# Editing a minibinder against a PemK-like protein

A tryptophan near the end of the target chain marks one edge of this binding site, which also takes in a helix and several strands. The target is a PemK-like protein from Bifidobacterium bifidum, possibly a single domain of it, and the binder has 90 residues. All structures and outcomes here are a model's predictions, unverified by measurement.

Target sequence: MAAIVIQADDDGGVAVKLTSNPTWHGAGDVQLPEYEHAGLTHLTTARCAQLVRFRRSDLQGFAGRLSRNDAIRVANAVGEVKPEEQVWL

Starting binder: SLLVSIRKDKDKNGREYIKINVIDTKTMRKIKEIRVYIKNGVIDEETLRRAARKITKDEKEINRIVRVIRSALKSGFSFFPPSFSKSHLQ

Modelled complex:
Amino acid sequence: MAAIVIQADDDGGVAVKLTSNPTWHGAGDVQLPEYEHAGLTHLTTARCAQLVRFRRSDLQGFAGRLSRNDAIRVANAVGEVKPEEQVWL
Amino acid sequence: SLLVSIRKDKDKNGREYIKINVIDTKTMRKIKEIRVYIKNGVIDEETLRRAARKITKDEKEINRIVRVIRSALKSGFSFFPPSFSKSHLQ
Repeated sequence: MAAIVIQADDDGGVAVKLTSNPTWHGAGDVQLPEYEHAGLTHLTTARCAQLVRFRRSDLQGFAGRLSRNDAIRVANAVGEVKPEEQVWL
Repeated sequence: SLLVSIRKDKDKNGREYIKINVIDTKTMRKIKEIRVYIKNGVIDEETLRRAARKITKDEKEINRIVRVIRSALKSGFSFFPPSFSKSHLQ
């Protein structure tokens, strides 16, 4: 699954799920208008309330970095998600 | 570790401030929210350092956070750490 890595260390880390299906106004959802900078081929949404804890063995490769503006969008969305809105996948 | 999300915002009375959200990345929970009010388009250095000291005691990190807050004052947004990667997970 495609994901945005929020933090990682030698053991693993935390990521938020990406989706290409435009969903209306899910909690923590933020569109990435500059998706092409990260190597995505179409408009993509970061679902900042859908959290994934991963181990380093789960990584199948590095595929790019968010643009500065899209990274800001994700960071702001993460900061505004309420505890009751979070789902660990 | 910590994710620090910083943006310019306004309160109910239209007063501008820098909103600082501090997230513990182990739990992904917001552990602190700090408001730093902007007066005449500026925030003095000691006020910035006091805000940063609420986040960390490490002087190098304090200096970095002050620079990040100043960036948010200029551009309206900033965050720490400086970037996020896209990856494919199993």

Each design edits the parent sequence, meaning the best binder so far, and is compared with it. Edited residues always belong to the binder.

## Design 1: Lys86Gln

Problem: Lys86, in the binder's last strand, pairs its backbone with target Ala63 and Gly64 and lies against Ile4, Ala38 and Leu40. Is Lys86Gln expected to keep, gain or lose binding?

Solution: It is likely to gain binding, and Gln86 enters the parent sequence. The pairing holds, and glutamine adds a hydrogen bond to the backbone of target Ala38. A neutral amide probably suits these largely nonpolar surroundings better than a charge.

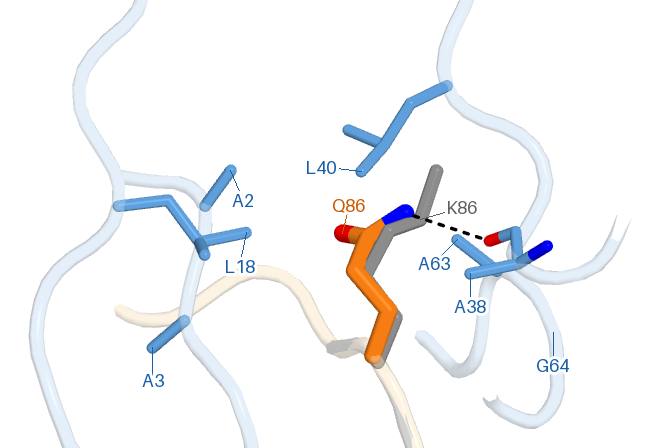
Lys86Gln near target Ala38, Leu40 and Ala63, with the old side chain gray, the new one orange and target residues blue. The close-ups each come from a single predicted structure, whose polar contacts are dashed; the description keeps to bonds found in a majority of the models.

## Design 2: Phe84Met

Problem: The binder's loop residue Phe84 nestles among target Ile4, Ile6, Leu66, Ala71, Val74 and Ala75. Is Phe84Met predicted to enhance affinity, reduce it or be neutral?

Solution: It is predicted to reduce affinity, so Phe84 stays. Methionine keeps the backbone bond to target Leu66 but stops packing against that residue. A slim, flexible chain probably fills this hydrophobic pocket less well than a ring.

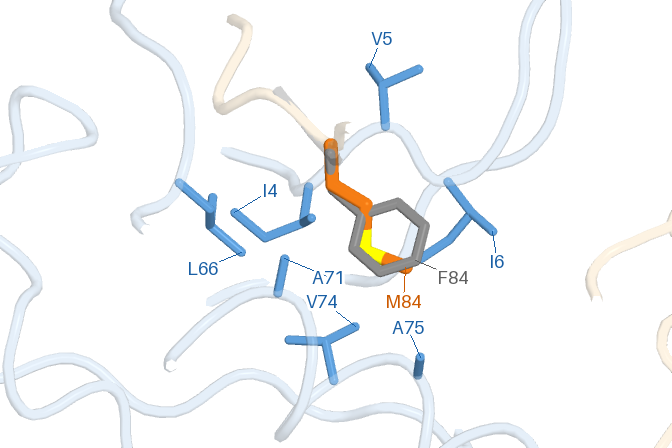
Phe84Met among target Ile4, Ile6, Leu66 and Val74.

## Design 3: Leu3Phe/Ser5Ile/Arg7Glu

Problem: In the binder's first strand, Leu3 touches target Val78, Ser5 grazes Ala75 and Asn76, and Arg7 bonds to Asn76 and forms a salt bridge with Glu80. What would you anticipate from Leu3Phe/Ser5Ile/Arg7Glu?

Solution: A steep decline in predicted binding, and the edits are dropped. The model cannot place the binder reliably. Repulsion between the new glutamate and target Glu80 may contribute, but no edit can be singled out.

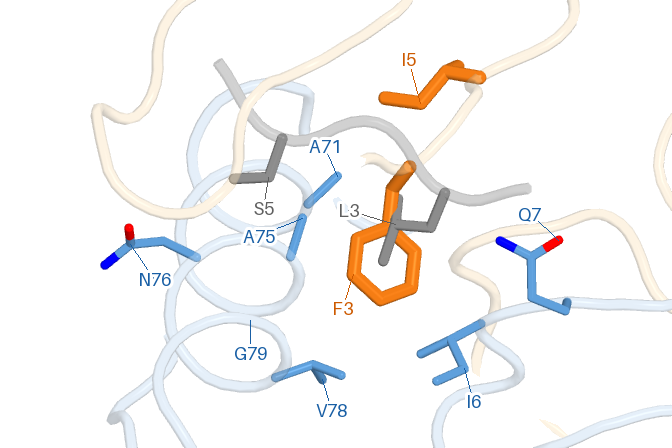
Leu3Phe and Ser5Ile near target Ala75, Asn76 and Val78.

## Design 4: Ser87Phe

Problem: Ser87, in the binder's last strand, meets the target only through backbone pairing with Ala3. What does Ser87Phe predict for target engagement?

Solution: Probably no change, and the parent sequence keeps serine. The ring reaches target Val5, Leu59, Gly61 and Phe62 without evident benefit, suggesting that the retained backbone pairing matters more here.

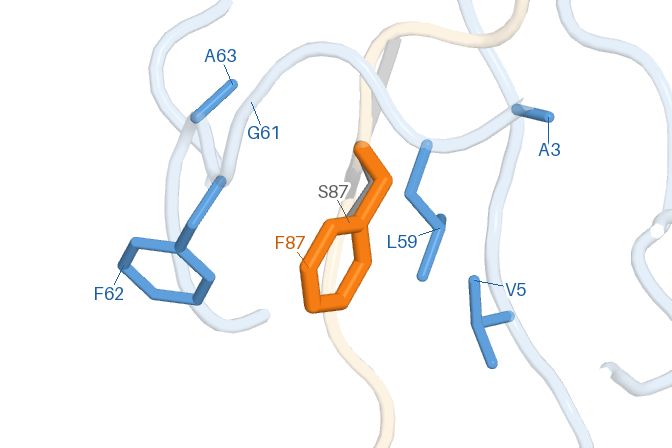
Ser87Phe beside target Val5, Leu59 and Phe62.

## Design 5: Lys19Ala/Phe84Ile/Ser85Ala

Problem: Binder Lys19 forms a salt bridge with target Glu80, Phe84 fills its pocket, and Ser85 pairs with target Val5 while touching Phe62. Does Lys19Ala/Phe84Ile/Ser85Ala compromise predicted binding?

Solution: Yes, severely, and the parent sequence stands. No dependable arrangement of the complex emerges. Losing the ring at position 84 is a plausible cause given design 2, though the other edits may share the blame.

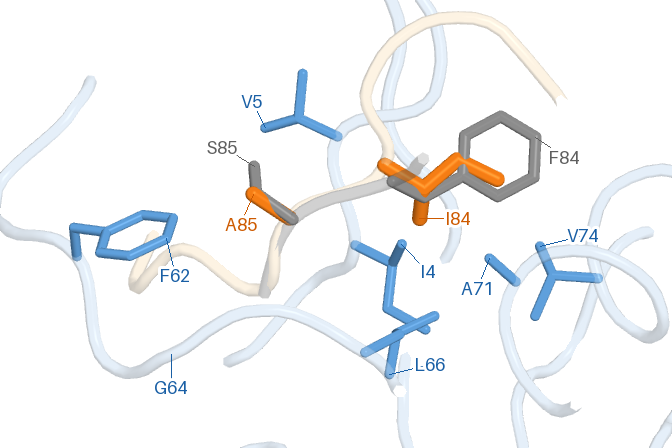
Phe84Ile and Ser85Ala near target Ile4, Val5, Phe62 and Leu66.

## Design 6: Ser5Ile/Arg7Lys/Ser87Phe

Problem: Binder Ser5 brushes target Ala75 and Asn76, Arg7 engages Asn76 and Glu80, and Ser87 pairs with Ala3. Should Ser5Ile/Arg7Lys/Ser87Phe be expected to keep, gain or lose binding?

Solution: A gain is likely, and all three edits are carried forward. Ile5 lightly touches target Ala75 and Gly79, Lys7 keeps the Glu80 salt bridge, and Phe87 covers Val5, Leu59, Gly61 and Phe62. Ser87Phe alone is neutral, so the benefit presumably comes from the other edits or the combination.

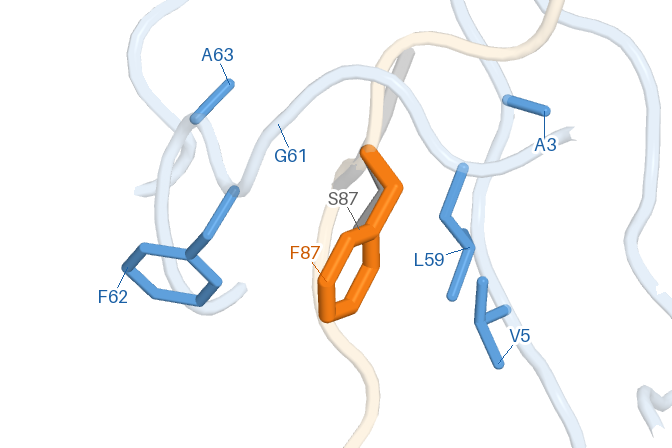
Ser87Phe with target Ala3, Val5, Leu59 and Phe62.

## Design 7: His88Thr

Problem: His88, in the binder's last strand, pairs its backbone with target Gln60 and Gly61. How would you categorise the predicted effect of His88Thr on affinity?

Solution: Strongly affinity-reducing in the model, so histidine stays. Threonine keeps the pairing and packs against target Gln60, while binder Phe77 loses its hold on the target helix. The local contacts do not explain so large a drop.

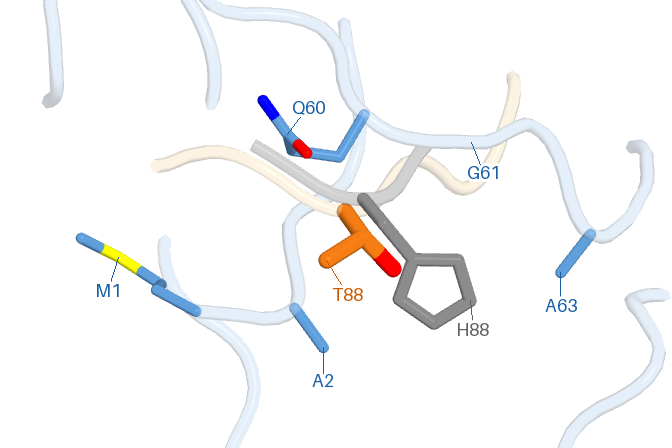
His88Thr near target Met1, Gln60 and Gly61.

## Design 8: Leu48Lys

Problem: Leu48 sits in the binder's first helix, with no lasting target contact. If you tried Leu48Lys, what outcome would you anticipate?

Solution: An improvement in predicted binding, and Lys48 joins the parent sequence. Lysine also stays clear of the target. Elsewhere, binder Lys7, Ile23 and Thr25 gain contacts with target Asn76, Val78 and Arg53, respectively. The effect seems indirect, and its cause is unclear.

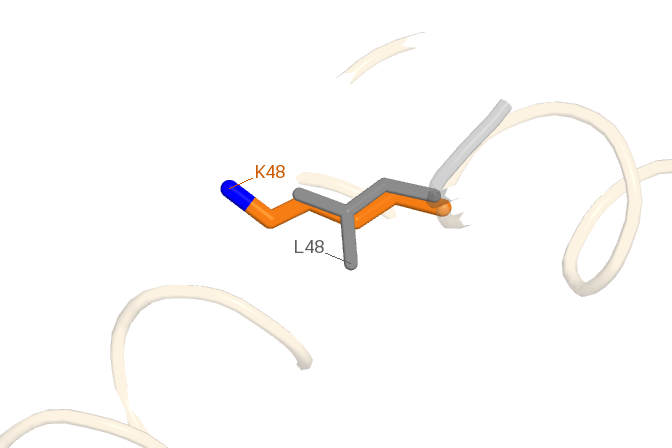
Leu48Lys, with no target residue close enough to draw.

## Design 9: Lys7Arg/Gln86Lys/Phe87Ser

Problem: Binder Lys7 bonds to target Asn76 and Glu80, Gln86 bonds to the Ala38 backbone, and Phe87 covers the patch around Val5. What do you predict for engagement with Lys7Arg/Gln86Lys/Phe87Ser?

Solution: Probably much weaker engagement, and these reversions are discarded. The Glu80 salt bridge and strand pairing survive, but the Asn76 and Ala38 bonds and the ring's packing disappear. Design 1 makes Gln86Lys a likely contributor, though its share is unknown.

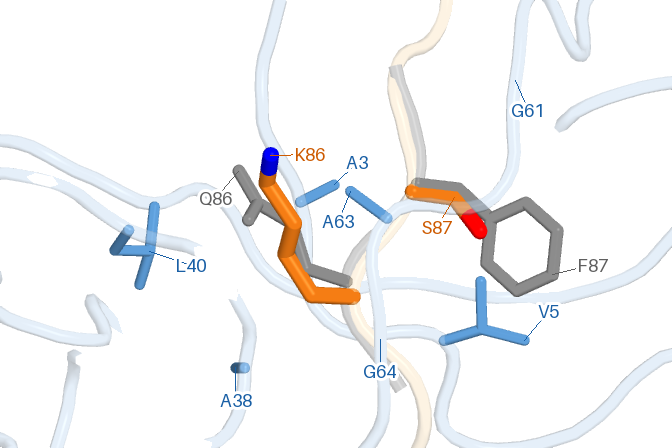
Gln86Lys and Phe87Ser near target Val5, Ala38, Leu40 and Ala63.

## Design 10: Phe79Tyr

Problem: Phe79, in the binder's fourth strand, rests on Ala71, Ile72 and Ala75 of the target helix. Is Phe79Tyr expected to compromise binding?

Solution: Yes, predicted binding weakens, and Phe79 remains. Tyrosine touches both target alanines but loses Ile72. Its hydroxyl finds no evident partner and may shift the ring on this nonpolar surface.

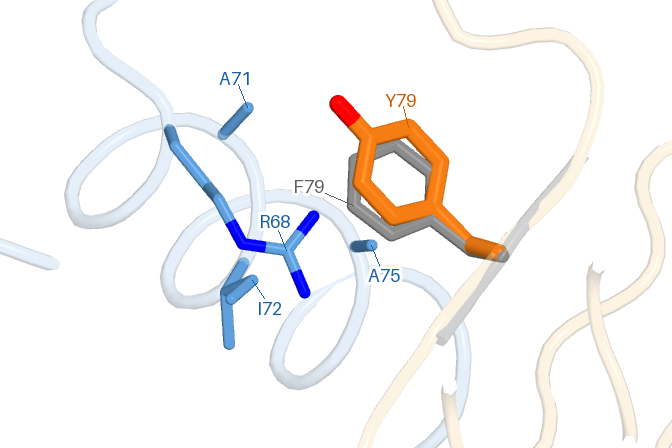
Phe79Tyr against target Ala71, Ile72 and Ala75.

## Design 11: Ile23Asn

Problem: Ile23, in the binder's second strand, leans on target Val78. Is the Ile23Asn variant likely to keep, gain or lose binding?

Solution: It is likely to keep it, and the parent sequence is unchanged. Asparagine makes no consistent target contact, while binder Leu2 and Leu3 pick up contacts with target Gln7 and Ile6. The Val78 contact appears minor or easily offset.

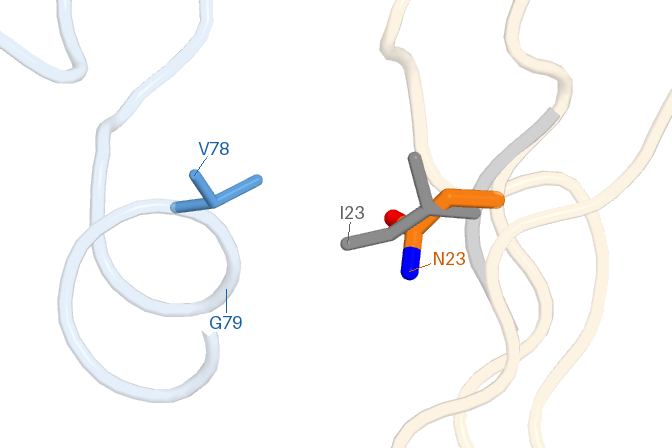
Ile23Asn beside target Val78 and Gly79.

## Design 12: Phe77Trp

Problem: Phe77, in the binder's fourth strand, lies across target Ile72, Ala75 and Asn76. In the model, is Phe77Trp affinity-enhancing, affinity-reducing or neutral?

Solution: It is predicted to reduce affinity sharply and is set aside. Tryptophan loses target Ala75, and binder Lys7 and Thr25 lose hydrogen bonds to the target. The larger ring probably disturbs how the binder's sheet sits on the helix.

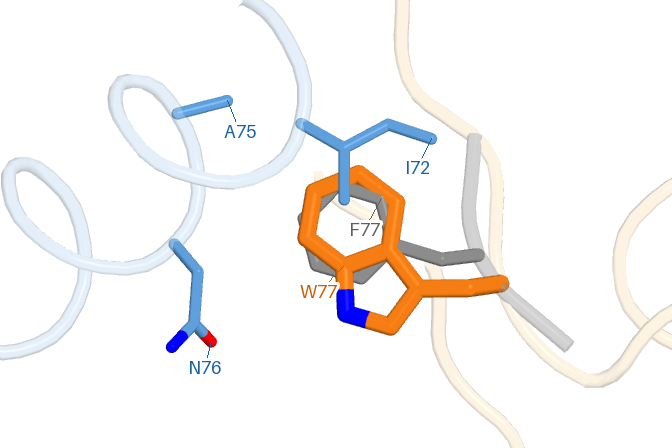
Phe77Trp against target Ile72, Ala75 and Asn76.

## Design 13: Phe84Lys/Gln86Lys/His88Ile

Problem: Binder Phe84 occupies the hydrophobic pocket, Gln86 pairs with target Ala63 and Gly64, and His88 pairs with Gln60 and Gly61. What would you expect from Phe84Lys/Gln86Lys/His88Ile?

Solution: A large decline in predicted binding, so none is kept. Lys84 leaves the pocket, and the strand slips by one residue: Lys86 now pairs with target Val5, and Ile88 with Ala3. The cost of burying a charge could drive the slip, but all three positions are sensitive individually.

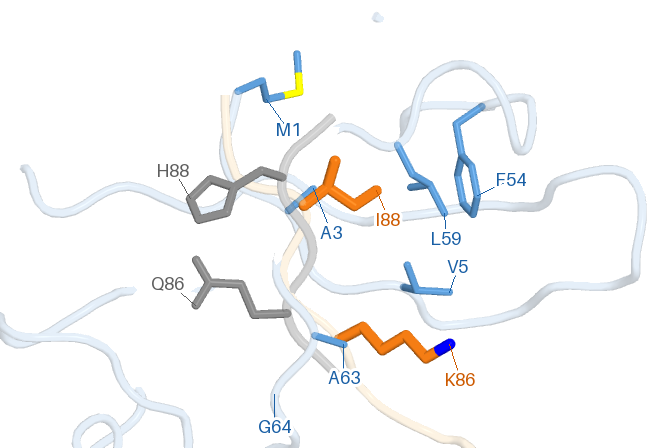
Gln86Lys and His88Ile near target Ala3, Val5, Phe54 and Leu59.

## Design 14: Phe87Ser

Problem: Binder Phe87 pairs with target Ala3 and covers Val5, Leu59, Gly61 and Phe62. What consequence for engagement do you predict from Phe87Ser alone?

Solution: Probably none, and the parent sequence retains Phe87. Serine preserves only the backbone pairing, which seems sufficient. This edit alone therefore does not account for the loss in design 9.

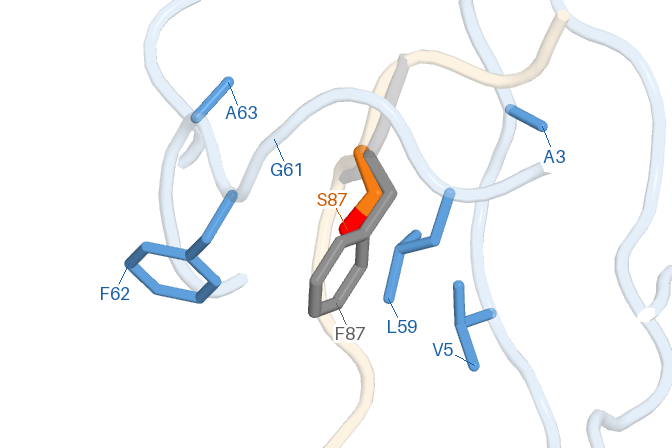
Phe87Ser near target Ala3, Val5 and Phe62.

## Design 15: Arg29Asn/Pro81Ser/Leu89Ser

Problem: Binder Arg29 contacts target Pro83 and Gln86, and binder Pro81 skims target Ile6. Binder Leu89 pairs with target Met1 and tucks against Ala3, Phe54 and Leu59. Does Arg29Asn/Pro81Ser/Leu89Ser compromise modelled binding?

Solution: Yes, heavily, and the edits are rejected. The binder's placement becomes uncertain. Serine would leave the nonpolar space at position 89 underfilled, a possible cause that cannot be separated from the other edits.

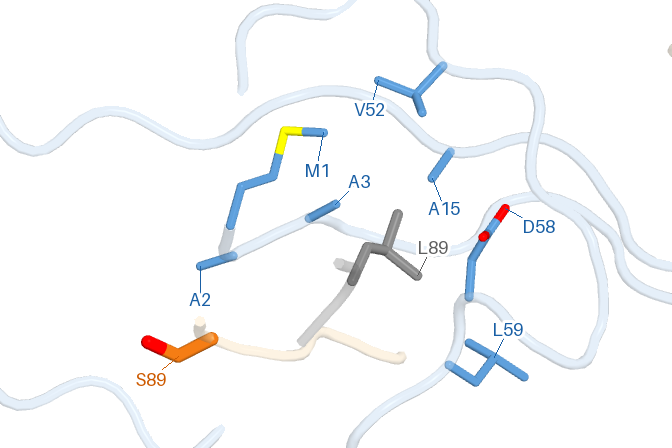
Leu89Ser, laid onto the parent's pose, near target Met1, Ala3 and Leu59.

## Design 16: Leu3Asp/Met28Phe/Arg29Pro

Problem: Binder Leu3 grazes target Ile6 and Val78. In the binder's third strand, Met28 sits against target Val14, Leu51 and Trp88, and Arg29 meets target Pro83 and Gln86. Would Leu3Asp/Met28Phe/Arg29Pro be expected to keep, gain or lose binding?

Solution: It is likely to lose a great deal, and the parent sequence stands. The model settles on no trustworthy complex. Proline can disrupt a strand, phenylalanine may crowd the methionine's niche, and aspartate brings charge near nonpolar residues, but none is tested alone.

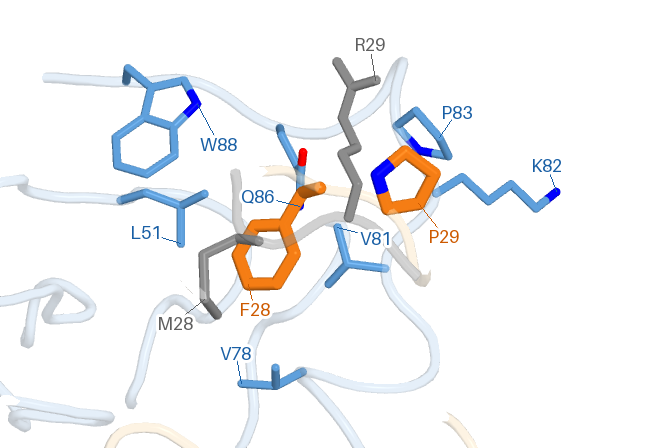
Met28Phe and Arg29Pro, laid onto the parent's pose, near target Leu51, Pro83 and Trp88.

## Design 17: Leu89Ile

Problem: Leu89, in the binder's last strand, pairs with target Met1 and contacts Ala3, Phe54 and Leu59. Which category does Leu89Ile fall into for predicted affinity?

Solution: Affinity-neutral in the model, so leucine stays. Isoleucine keeps those contacts and also touches target Asp58. The site apparently accepts either shape of a similarly sized hydrophobic side chain.

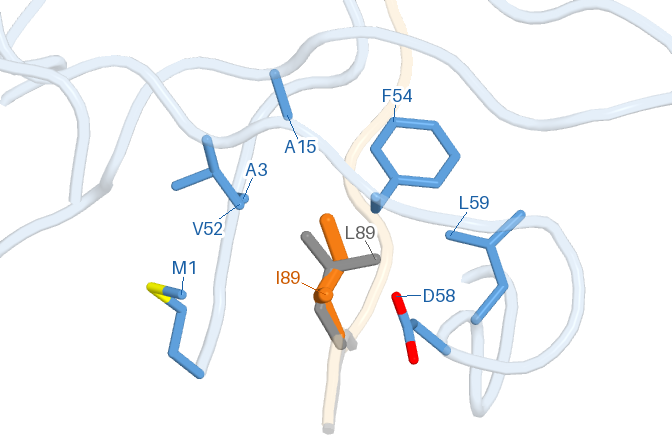
Leu89Ile among target Ala3, Phe54, Asp58 and Leu59.

## Design 18: Lys7Pro

Problem: Binder Lys7 hydrogen-bonds to target Asn76 and forms a salt bridge with Glu80. If you tried Lys7Pro, what would you anticipate?

Solution: Essentially no change in predicted binding, and Lys7 is retained. Proline loses both interactions, while binder Ile5 settles against target Ala75. These polar contacts may add little net benefit, perhaps because water competes for them.

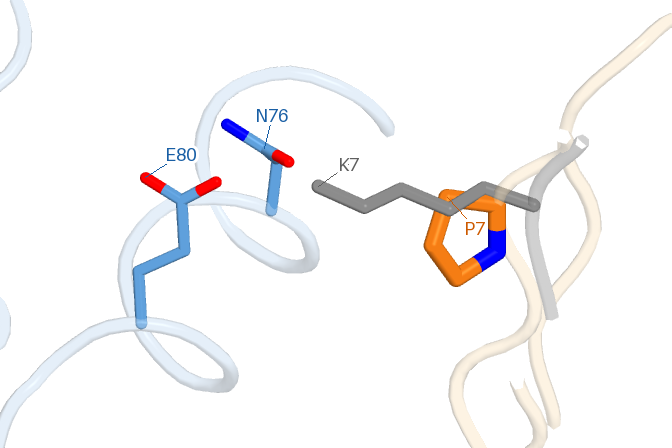
Lys7Pro near target Asn76 and Glu80.

## Design 19: Phe87Ala

Problem: Binder Phe87 spreads over target Val5, Leu59, Gly61 and Phe62 and pairs with Ala3. What do you predict for engagement with Phe87Ala?

Solution: Probably no change, and the parent sequence stays as it is. Alanine keeps the pairing and touches target Phe62. As with serine, the backbone seems to do the work.

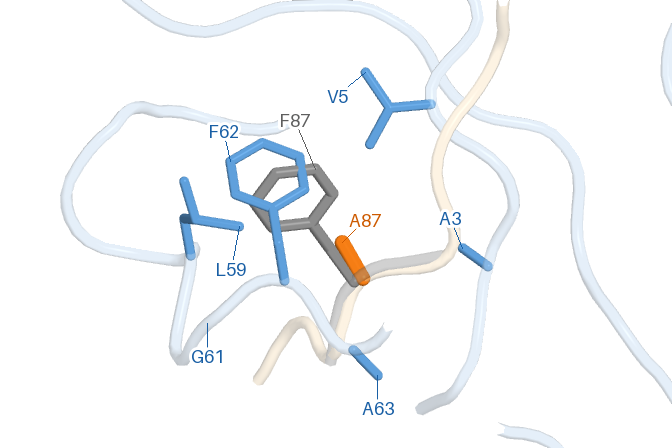
Phe87Ala near target Ala3, Val5 and Phe62.

## What this target wants

The best binder overall is design 8, which carries Ser5Ile/Arg7Lys/Leu48Lys/Lys86Gln/Ser87Phe. Its interface is modelled with confidence, and it is predicted to bind far better than the starting binder.

Final binder: SLLVIIKKDKDKNGREYIKINVIDTKTMRKIKEIRVYIKNGVIDEETKRRAARKITKDEKEINRIVRVIRSALKSGFSFFPPSFSQFHLQ

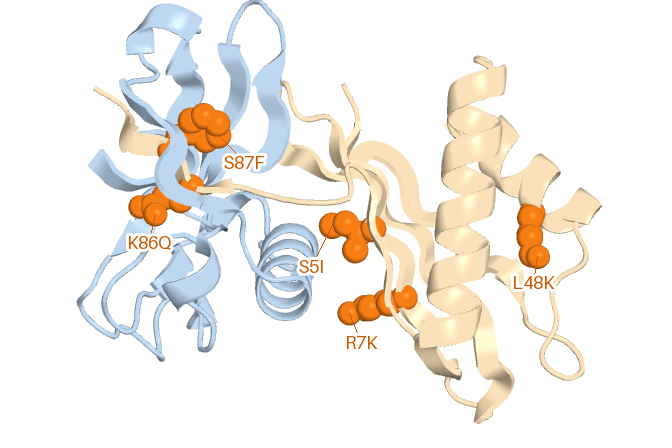
The whole final complex, with the target pale blue, the binder pale orange and side chains that differ from the start as orange spheres.

The predictions favor a binder whose residues 84 to 90 run between two target segments, pairing with Met1 to Val5 on one side and Asp58 to Leu66 on the other. Along this binder stretch, they favor phenylalanine in the pocket at 84, glutamine over lysine at 86, histidine over threonine at 88, and leucine or isoleucine at 89. Position 87 accepts serine, alanine or phenylalanine.

Against the target helix, they favor phenylalanine at binder positions 77 and 79. Away from the interface, lysine is preferred to leucine at 48. Binder Met28 and Arg29 look worth preserving, although they are edited only in combinations. The side-chain contacts of binder Lys7 and Ile23 each appear dispensable.

The predictions argue against replacing the ring at 84, enlarging the ring at 77, adding a hydroxyl at 79, or combining edits that push the binder's last strand out of register.